Scientist: An arginine sits beside a glutamate on one helix of this site, on an archaeal methylated-DNA-[protein]-cysteine S-methyltransferase.

The target sequence is: MASPDAGIYAREFEFLDRYVQFGAAGEKIIQLSFPEQPAAESRTDHDLLDRIEAYLNNETDDFRDVDVGLTVSTERRSVFEAVREIPYGEEAGVDQLVRMAPVLDPNDDESRRIVREALADNPVPLVIPDHRVRDGPSGAPPAVEQKLRSIEGL

The starting minibinder, of 65 residues, is: RDLRDMTREELKELFVELFKDDIEELGLSPEEGGRIYMAGFDDPGDENAHERMIRILEAYMAENQ

Backbone model:
Amino acid sequence: MASPDAGIYAREFEFLDRYVQFGAAGEKIIQLSFPEQPAAESRTDHDLLDRIEAYLNNETDDFRDVDVGLTVSTERRSVFEAVREIPYGEEAGVDQLVRMAPVLDPNDDESRRIVREALADNPVPLVIPDHRVRDGPSGAPPAVEQKLRSIEGL
Amino acid sequence: RDLRDMTREELKELFVELFKDDIEELGLSPEEGGRIYMAGFDDPGDENAHERMIRILEAYMAENQ
């Protein structure tokens, strides 16, 4: 039985020169991206889009109450949970994230690689705010990541 | 074995099989769940989107055998 709210949602944001598009089942966000064109028959009426518009107009929002339906490994989930603890307007380094993610060993040389790979493959950028990671890659296009950092004074 | 040799339809079927319980918990049919998830990796302006999906699946499968 399908939820009537399930679907692809998208809206163009002039500041980004892109759409923000996400897949949702009700309030749960499954993935988020920044395409140049929206998916065919995408909807425009999700409350998260209004919050994103406010955020892009410099309203503080951590999106911490947004429910995310991640289908990722336990290691990557731990990294993303740590990233979501970085507050709006603040940043953390990759080494800090290793210490914040309990499943990772700070003395293991592979821990930084694991963090970097998770960030590069972030399926829900913005809501999982990889742009707040000072020295790591992002799941968002570089131009978008730069604009998100700019919004927050980073 | 190598996800890069799979068609997009085969990858969607693999996702649905691996995350069947998650999709059901979301109240989605297998077809809806597969479509919604895969759309996040189908971005013509980001040539790395498809590879990102593969890497996410590989990491998951490596952890879960």

How is each variant judged?

Colleague: Against the parent, meaning the best design so far. Structures and outcomes alike are computed rather than measured, by comparing how predicted interfaces score.

Scientist: What does Ile36 to Leu do, in the binder's second helix?

Colleague: It is predicted to be tolerated, without displacing the parent. Isoleucine lies against the target's Ala6, Gly7 and Gly23 and makes a backbone hydrogen bond to Gln31. Leucine keeps only Gly7 and that bond, so some of the packing seems dispensable.

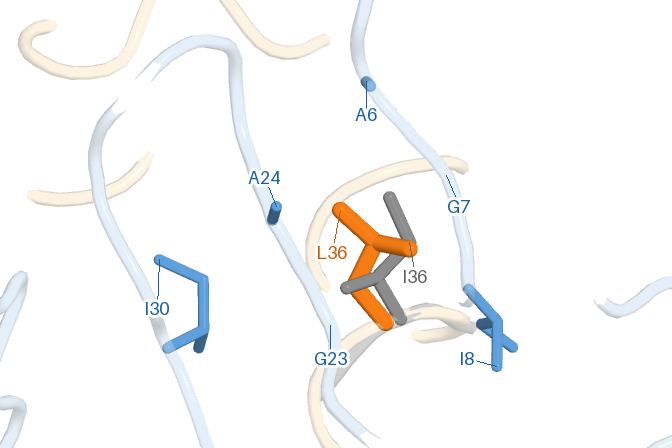
Ile36 to Leu, with the old side chain gray, the new one orange, and target residues including Ala6, Gly7 and Gly23 blue. These views use one predicted model apiece and draw its polar contacts as dashes; the text goes by what most predictions agree on, which may be fewer bonds.

Scientist: And Ile36 to Val?

Colleague: Predicted affinity falls. The shorter valine touches the target's Gly7, Gly23, Ala24 and Ile30 but lacks the bond to Gln31. Binder Arg52 also loses its hydrogen bond to the backbone of target Ala120, so the cost may be spread across the interface.

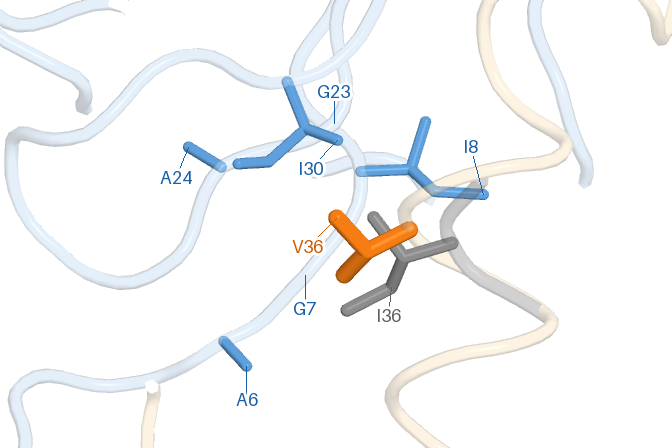
Ile36 to Val, with target Gly7, Gly23, Ala24 and Ile30.

Scientist: What about Ile36 to Thr?

Colleague: The score is about level. Threonine retains target Gly23 and the backbone bond to Gln31. Since it is shaped much like valine, size alone cannot explain these results.

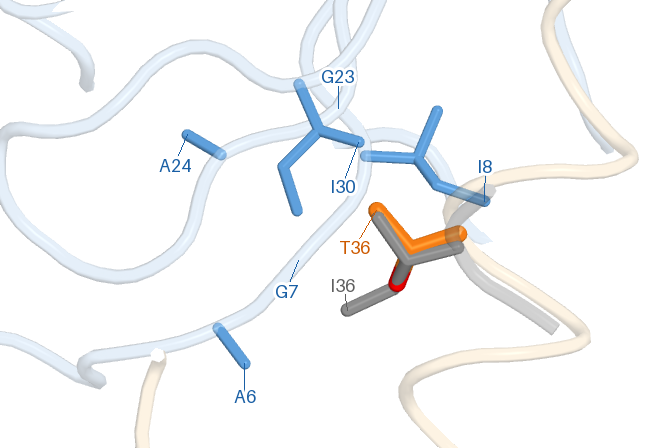
Ile36 to Thr, near target Gly7, Gly23 and Ile30.

Scientist: Suppose Leu26 to Glu, in the first helix, comes with Ile36 to His.

Colleague: That is predicted to be severely damaging. Leu26 normally rests on the target's Ala25, Lys28 and Ile30, so two hydrophobic contacts turn polar together. The binder can no longer be placed reliably, leaving no new contacts to interpret.

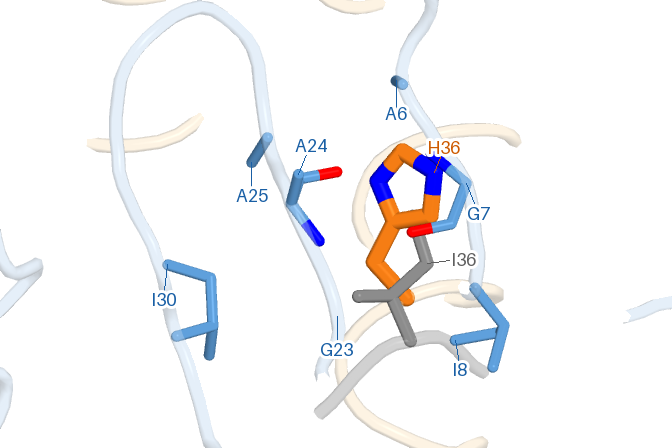
Ile36 to His, with target Ala6, Gly7, Gly23 and Ile30.

Scientist: How does Glu63 to Pro fare, in the third helix?

Colleague: It is inferior by the score. Glutamate sits against target Ser73 and Thr74, hydrogen bonding to Thr74 and to the backbone of Thr74 and Glu75. Proline makes no lasting contact, and binder Ala59 parts from target Arg76. Losing those bonds is the likely cause.

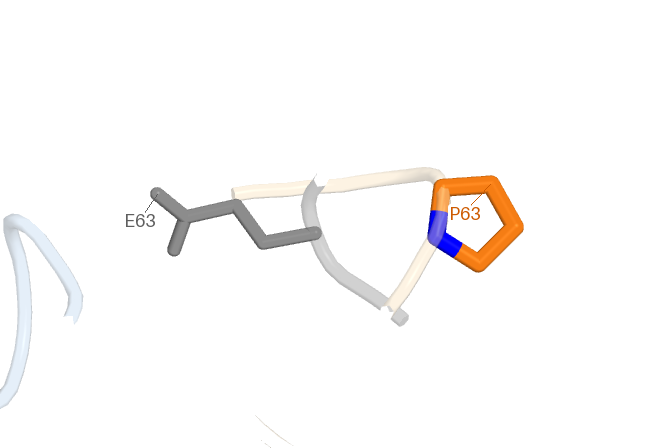
Glu63 to Pro, with the old binder laid onto the new pose.

Scientist: Take Ala39 to Val in the second helix, with Gly45 to Lys in the following loop.

Colleague: Predicted affinity hardly moves, and neither is kept. Valine touches target Ile8 as alanine does, while lysine adds a salt bridge to target Glu36 where glycine has no stable partner. Binder Ile36 loses its backbone bond to target Gln31, which may offset the gain but appears not to be essential.

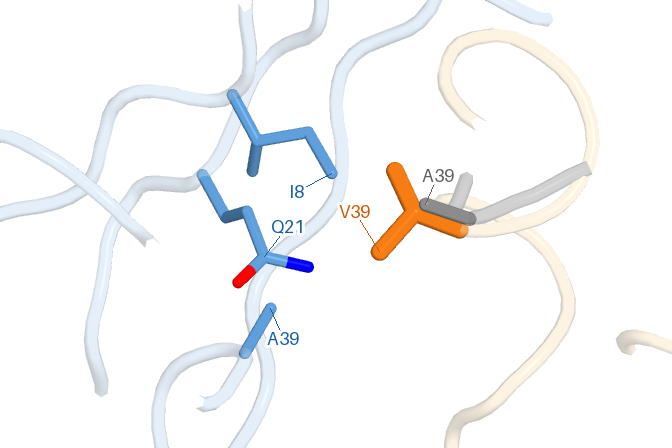
Ala39 to Val, with target Ile8 and Gln21.

Scientist: What of Leu26 to Glu alone?

Colleague: It is predicted to be tolerated, and the parent stays. Glutamate gives up target Ile30 but keeps Ala25, bonds to the Gly26 backbone and forms a salt bridge with Lys28, plausibly an even trade. That points to His36, alone or in combination, as the trouble in the earlier pair.

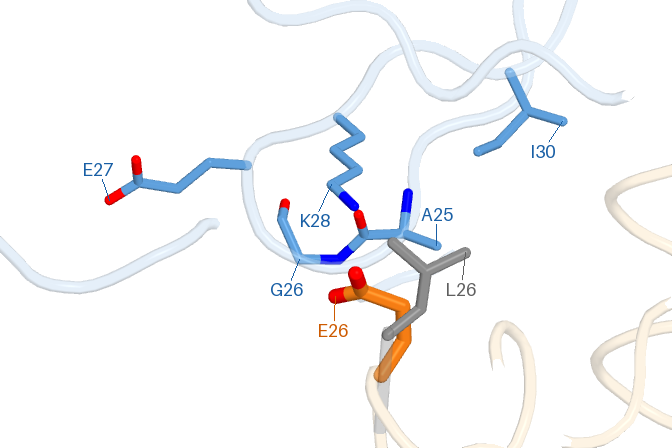
Leu26 to Glu, with target Ala25, Gly26, Lys28 and Ile30.

Scientist: And Glu63 to Phe?

Colleague: Predicted affinity drops. The ring lies along target Ser73, Thr74 and Glu75 but cannot make glutamate's hydrogen bonds, and binder Ala59 again leaves target Arg76. Packing seems a poor replacement here.

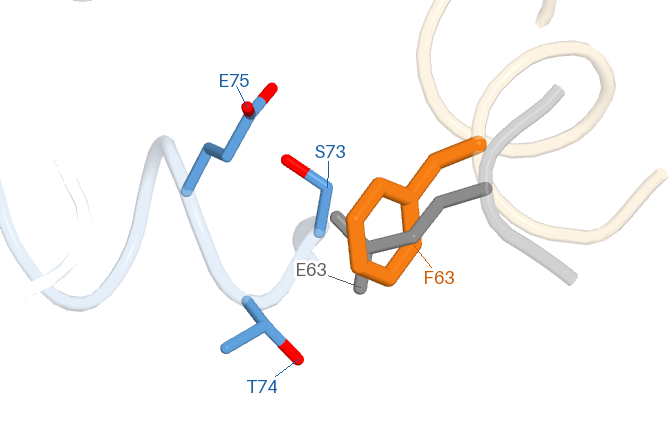
Glu63 to Phe, with target Ser73, Thr74 and Glu75.

Scientist: What happens with Leu26 to Asp plus Glu63 to Tyr?

Colleague: This variant is inferior by the score. Aspartate keeps target Ala25 and pairs with Lys28, while tyrosine covers target Ser73 through Glu75 without the old hydrogen bonds. The resemblance to phenylalanine makes tyrosine the suspect, though neither substitution is isolated.

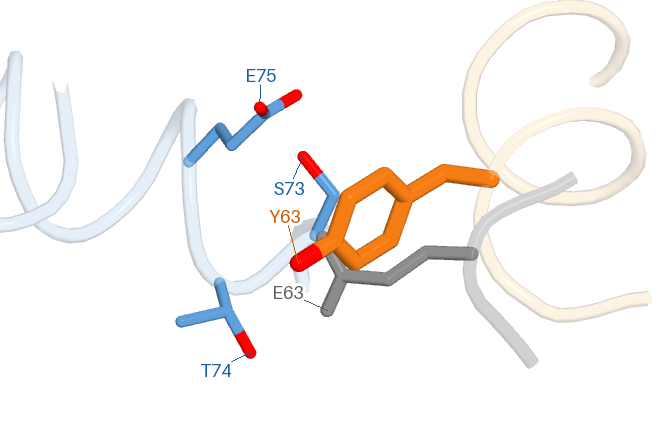
Glu63 to Tyr, with target Ser73, Thr74 and Glu75.

Scientist: How about Tyr37 to Phe with Ala39 to Ser, both in the second helix?

Colleague: The pair is predicted to be advantageous and becomes the parent. Tyrosine leans on target Ile30, whereas phenylalanine only grazes Gln31 and Thr71. Serine keeps target Ile8 and adds a hydrogen bond to Gln31 and a backbone bond to Gln21. A small hydroxyl group plausibly suits these glutamines, but the credit belongs to the pair.

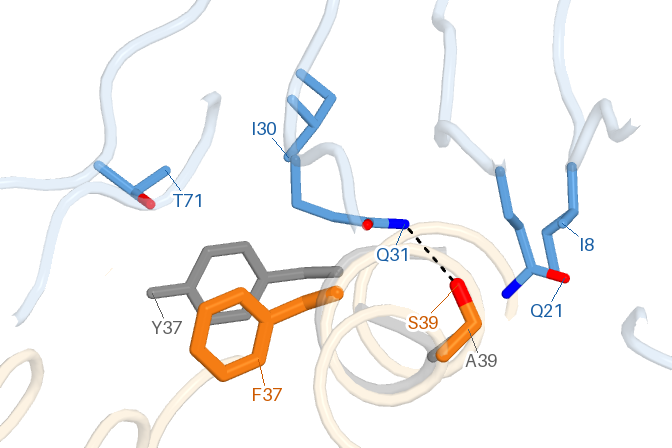
Tyr37 to Phe and Ala39 to Ser, with target Ile8, Gln21, Ile30, Gln31 and Thr71.

Scientist: What does Ala59 to Asp do, in the third helix?

Colleague: Predicted affinity rises, and Asp59 is carried forward. Alanine simply touches target Arg76; aspartate adds a salt bridge to it and a hydrogen bond to Ser73. These apparently outweigh the nearby negative charge of target Glu75. Binder Arg52 also regains its bond to the target's Ala120 backbone, lost in the previous step.

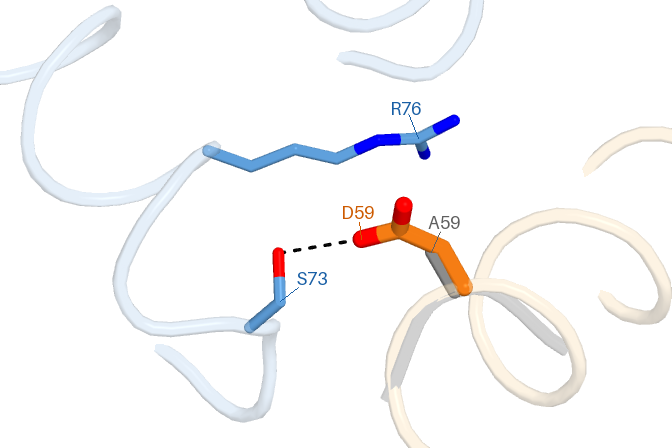
Ala59 to Asp, with target Ser73 and Arg76.

Scientist: Consider Phe37 to His together with Asp43 to Phe, in the loop after the second helix.

Colleague: That combination is predicted to be damaging. Histidine reaches target Ile30, and Phe43 adds target Ser33 to aspartate's contact with Pro35. Binder Arg52 switches its bond from the backbone of target Ala120 to that of Gly139. The added packing doesn't explain the decline, and neither substitution can be singled out.

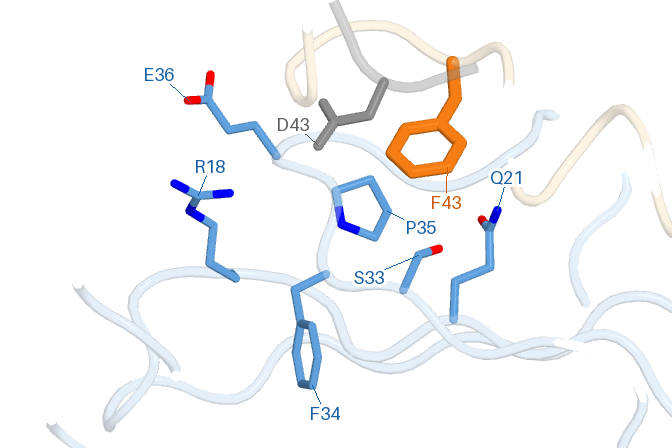
Asp43 to Phe, with target Ser33, Phe34 and Pro35.

Scientist: And Ser39 to Tyr?

Colleague: By the score, it is inferior. Tyrosine keeps target Ile8 and stretches to the target's own Ala39 and Glu41, hydrogen bonding to the latter. It forfeits the bonds to target Gln21 and Gln31, suggesting that those nearer partners matter more.

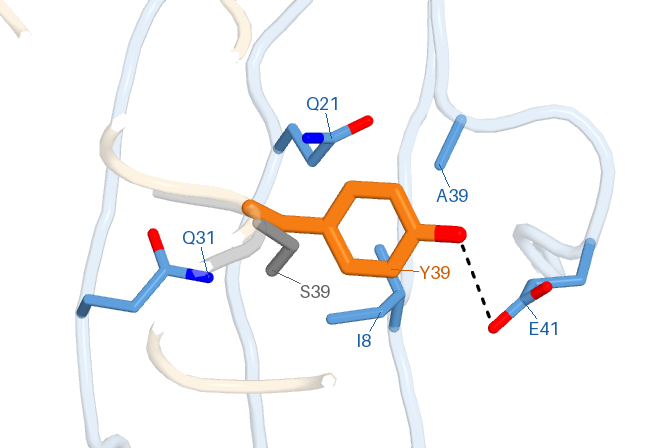
Ser39 to Tyr, with target Ile8, Gln21, Gln31, Ala39 and Glu41.

Scientist: What about Asp43 to Arg?

Colleague: Predicted affinity falls sharply. Both side chains touch target Pro35. Binder Arg52 loses its bond to target Ala120, but that also happens in an advantageous variant. Charge reversal or bulk may matter, though the contacts don't account for so large a drop.

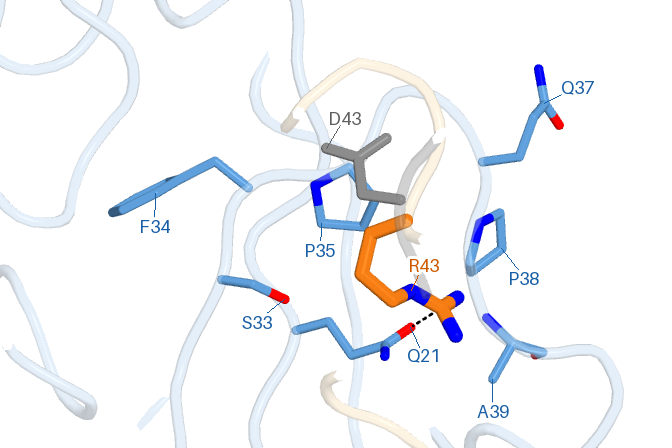
Asp43 to Arg, with target Ser33, Pro35 and Gln37.

Scientist: How does Glu24 to Val fare, in the first helix?

Colleague: It is predicted to be neutral and is not adopted. Neither side chain engages the target consistently, which probably explains the indifference.

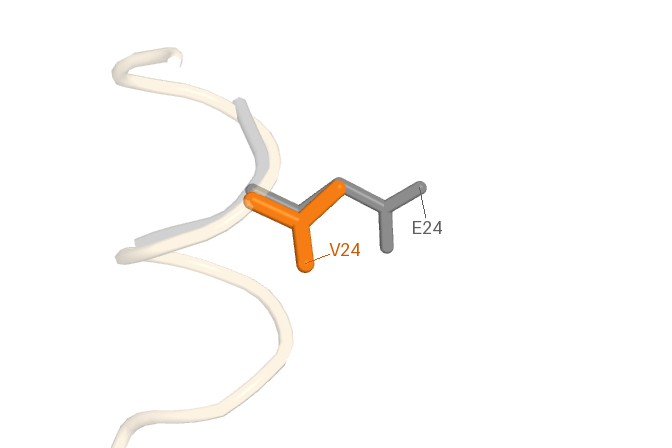
Glu24 to Val, with no target residue close enough to be drawn.

Scientist: Suppose Phe15 to Ile, also in the first helix, accompanies Glu63 to Lys.

Colleague: The variant is far inferior by the score. Isoleucine loses phenylalanine's contact with target Thr71. Lysine keeps target Ser73 and forms a salt bridge with Glu75, but drops glutamate's hydrogen bonds. Binder Ser39 also loses its bond to target Gln21, and binder Arg35 its salt bridge to target Glu41, so several losses may add up.

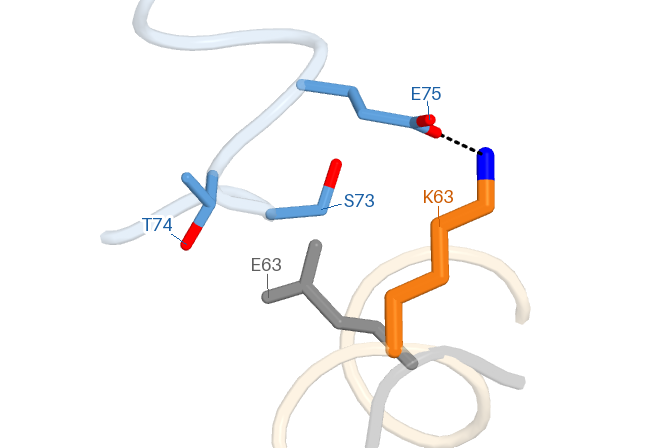
Glu63 to Lys, with target Ser73, Thr74 and Glu75.

Scientist: And Phe15 to Tyr?

Colleague: That is superior by the score, and it is kept. The ring still rests on target Thr71 and now hydrogen bonds to it, presumably through the added hydroxyl. Threonine offers both a methyl and a hydroxyl group, so tyrosine seems a natural match. Nearby, binder Phe19 picks up target Val72 as binder Tyr60 lets it go.

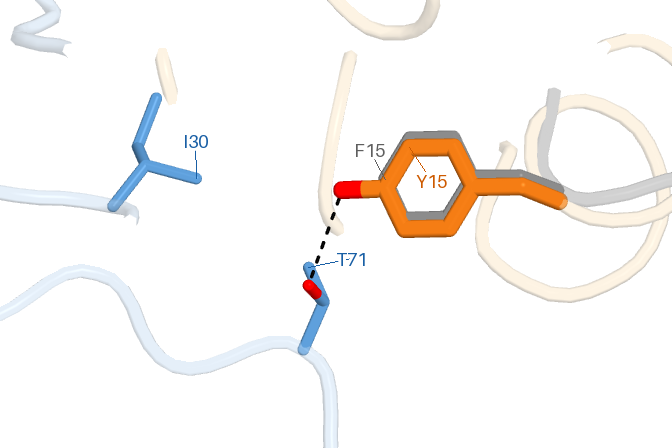
Phe15 to Tyr, with target Ile30 and Thr71.

Scientist: Which design comes out best overall?

Colleague: The one carrying Phe15 to Tyr, Tyr37 to Phe, Ala39 to Ser and Ala59 to Asp. It is far superior to the start by the score, and its interface is predicted with confidence.

Its sequence is: RDLRDMTREELKELYVELFKDDIEELGLSPEEGGRIFMSGFDDPGDENAHERMIRILEDYMAENQ

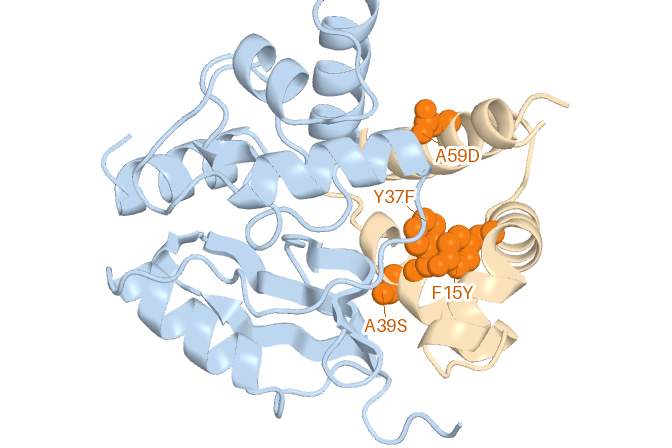
The whole final complex, with the target pale blue, the binder pale orange, and side chains that differ from the start as orange spheres.

Scientist: So what does this target want from a binder?

Colleague: The predictions favor well-placed polar groups that preserve existing packing. On the binder's third helix, that means acids: Asp59 for target Arg76 and Ser73, and Glu63 for target Thr74 and the Glu75 backbone. Elsewhere they favor hydroxyls, with aromatic Tyr15 on target Thr71 and small Ser39, introduced alongside Phe37, by target Gln21 and Gln31.

Binder Phe19, Leu26, Leu28 and Ile36 supply the modelled hydrophobic packing, although position 26 accepts glutamate and position 36 accepts leucine or threonine. Binder Arg52 and Arg55 meet target Asp121, but no variant tests them.

The predictions argue against replacing the binder's Glu63 or Asp43, putting tyrosine at 39 or valine at 36, and combining His36 with Glu26. Above all, they discourage giving up a cluster of hydrogen bonds for a larger side chain that covers more surface.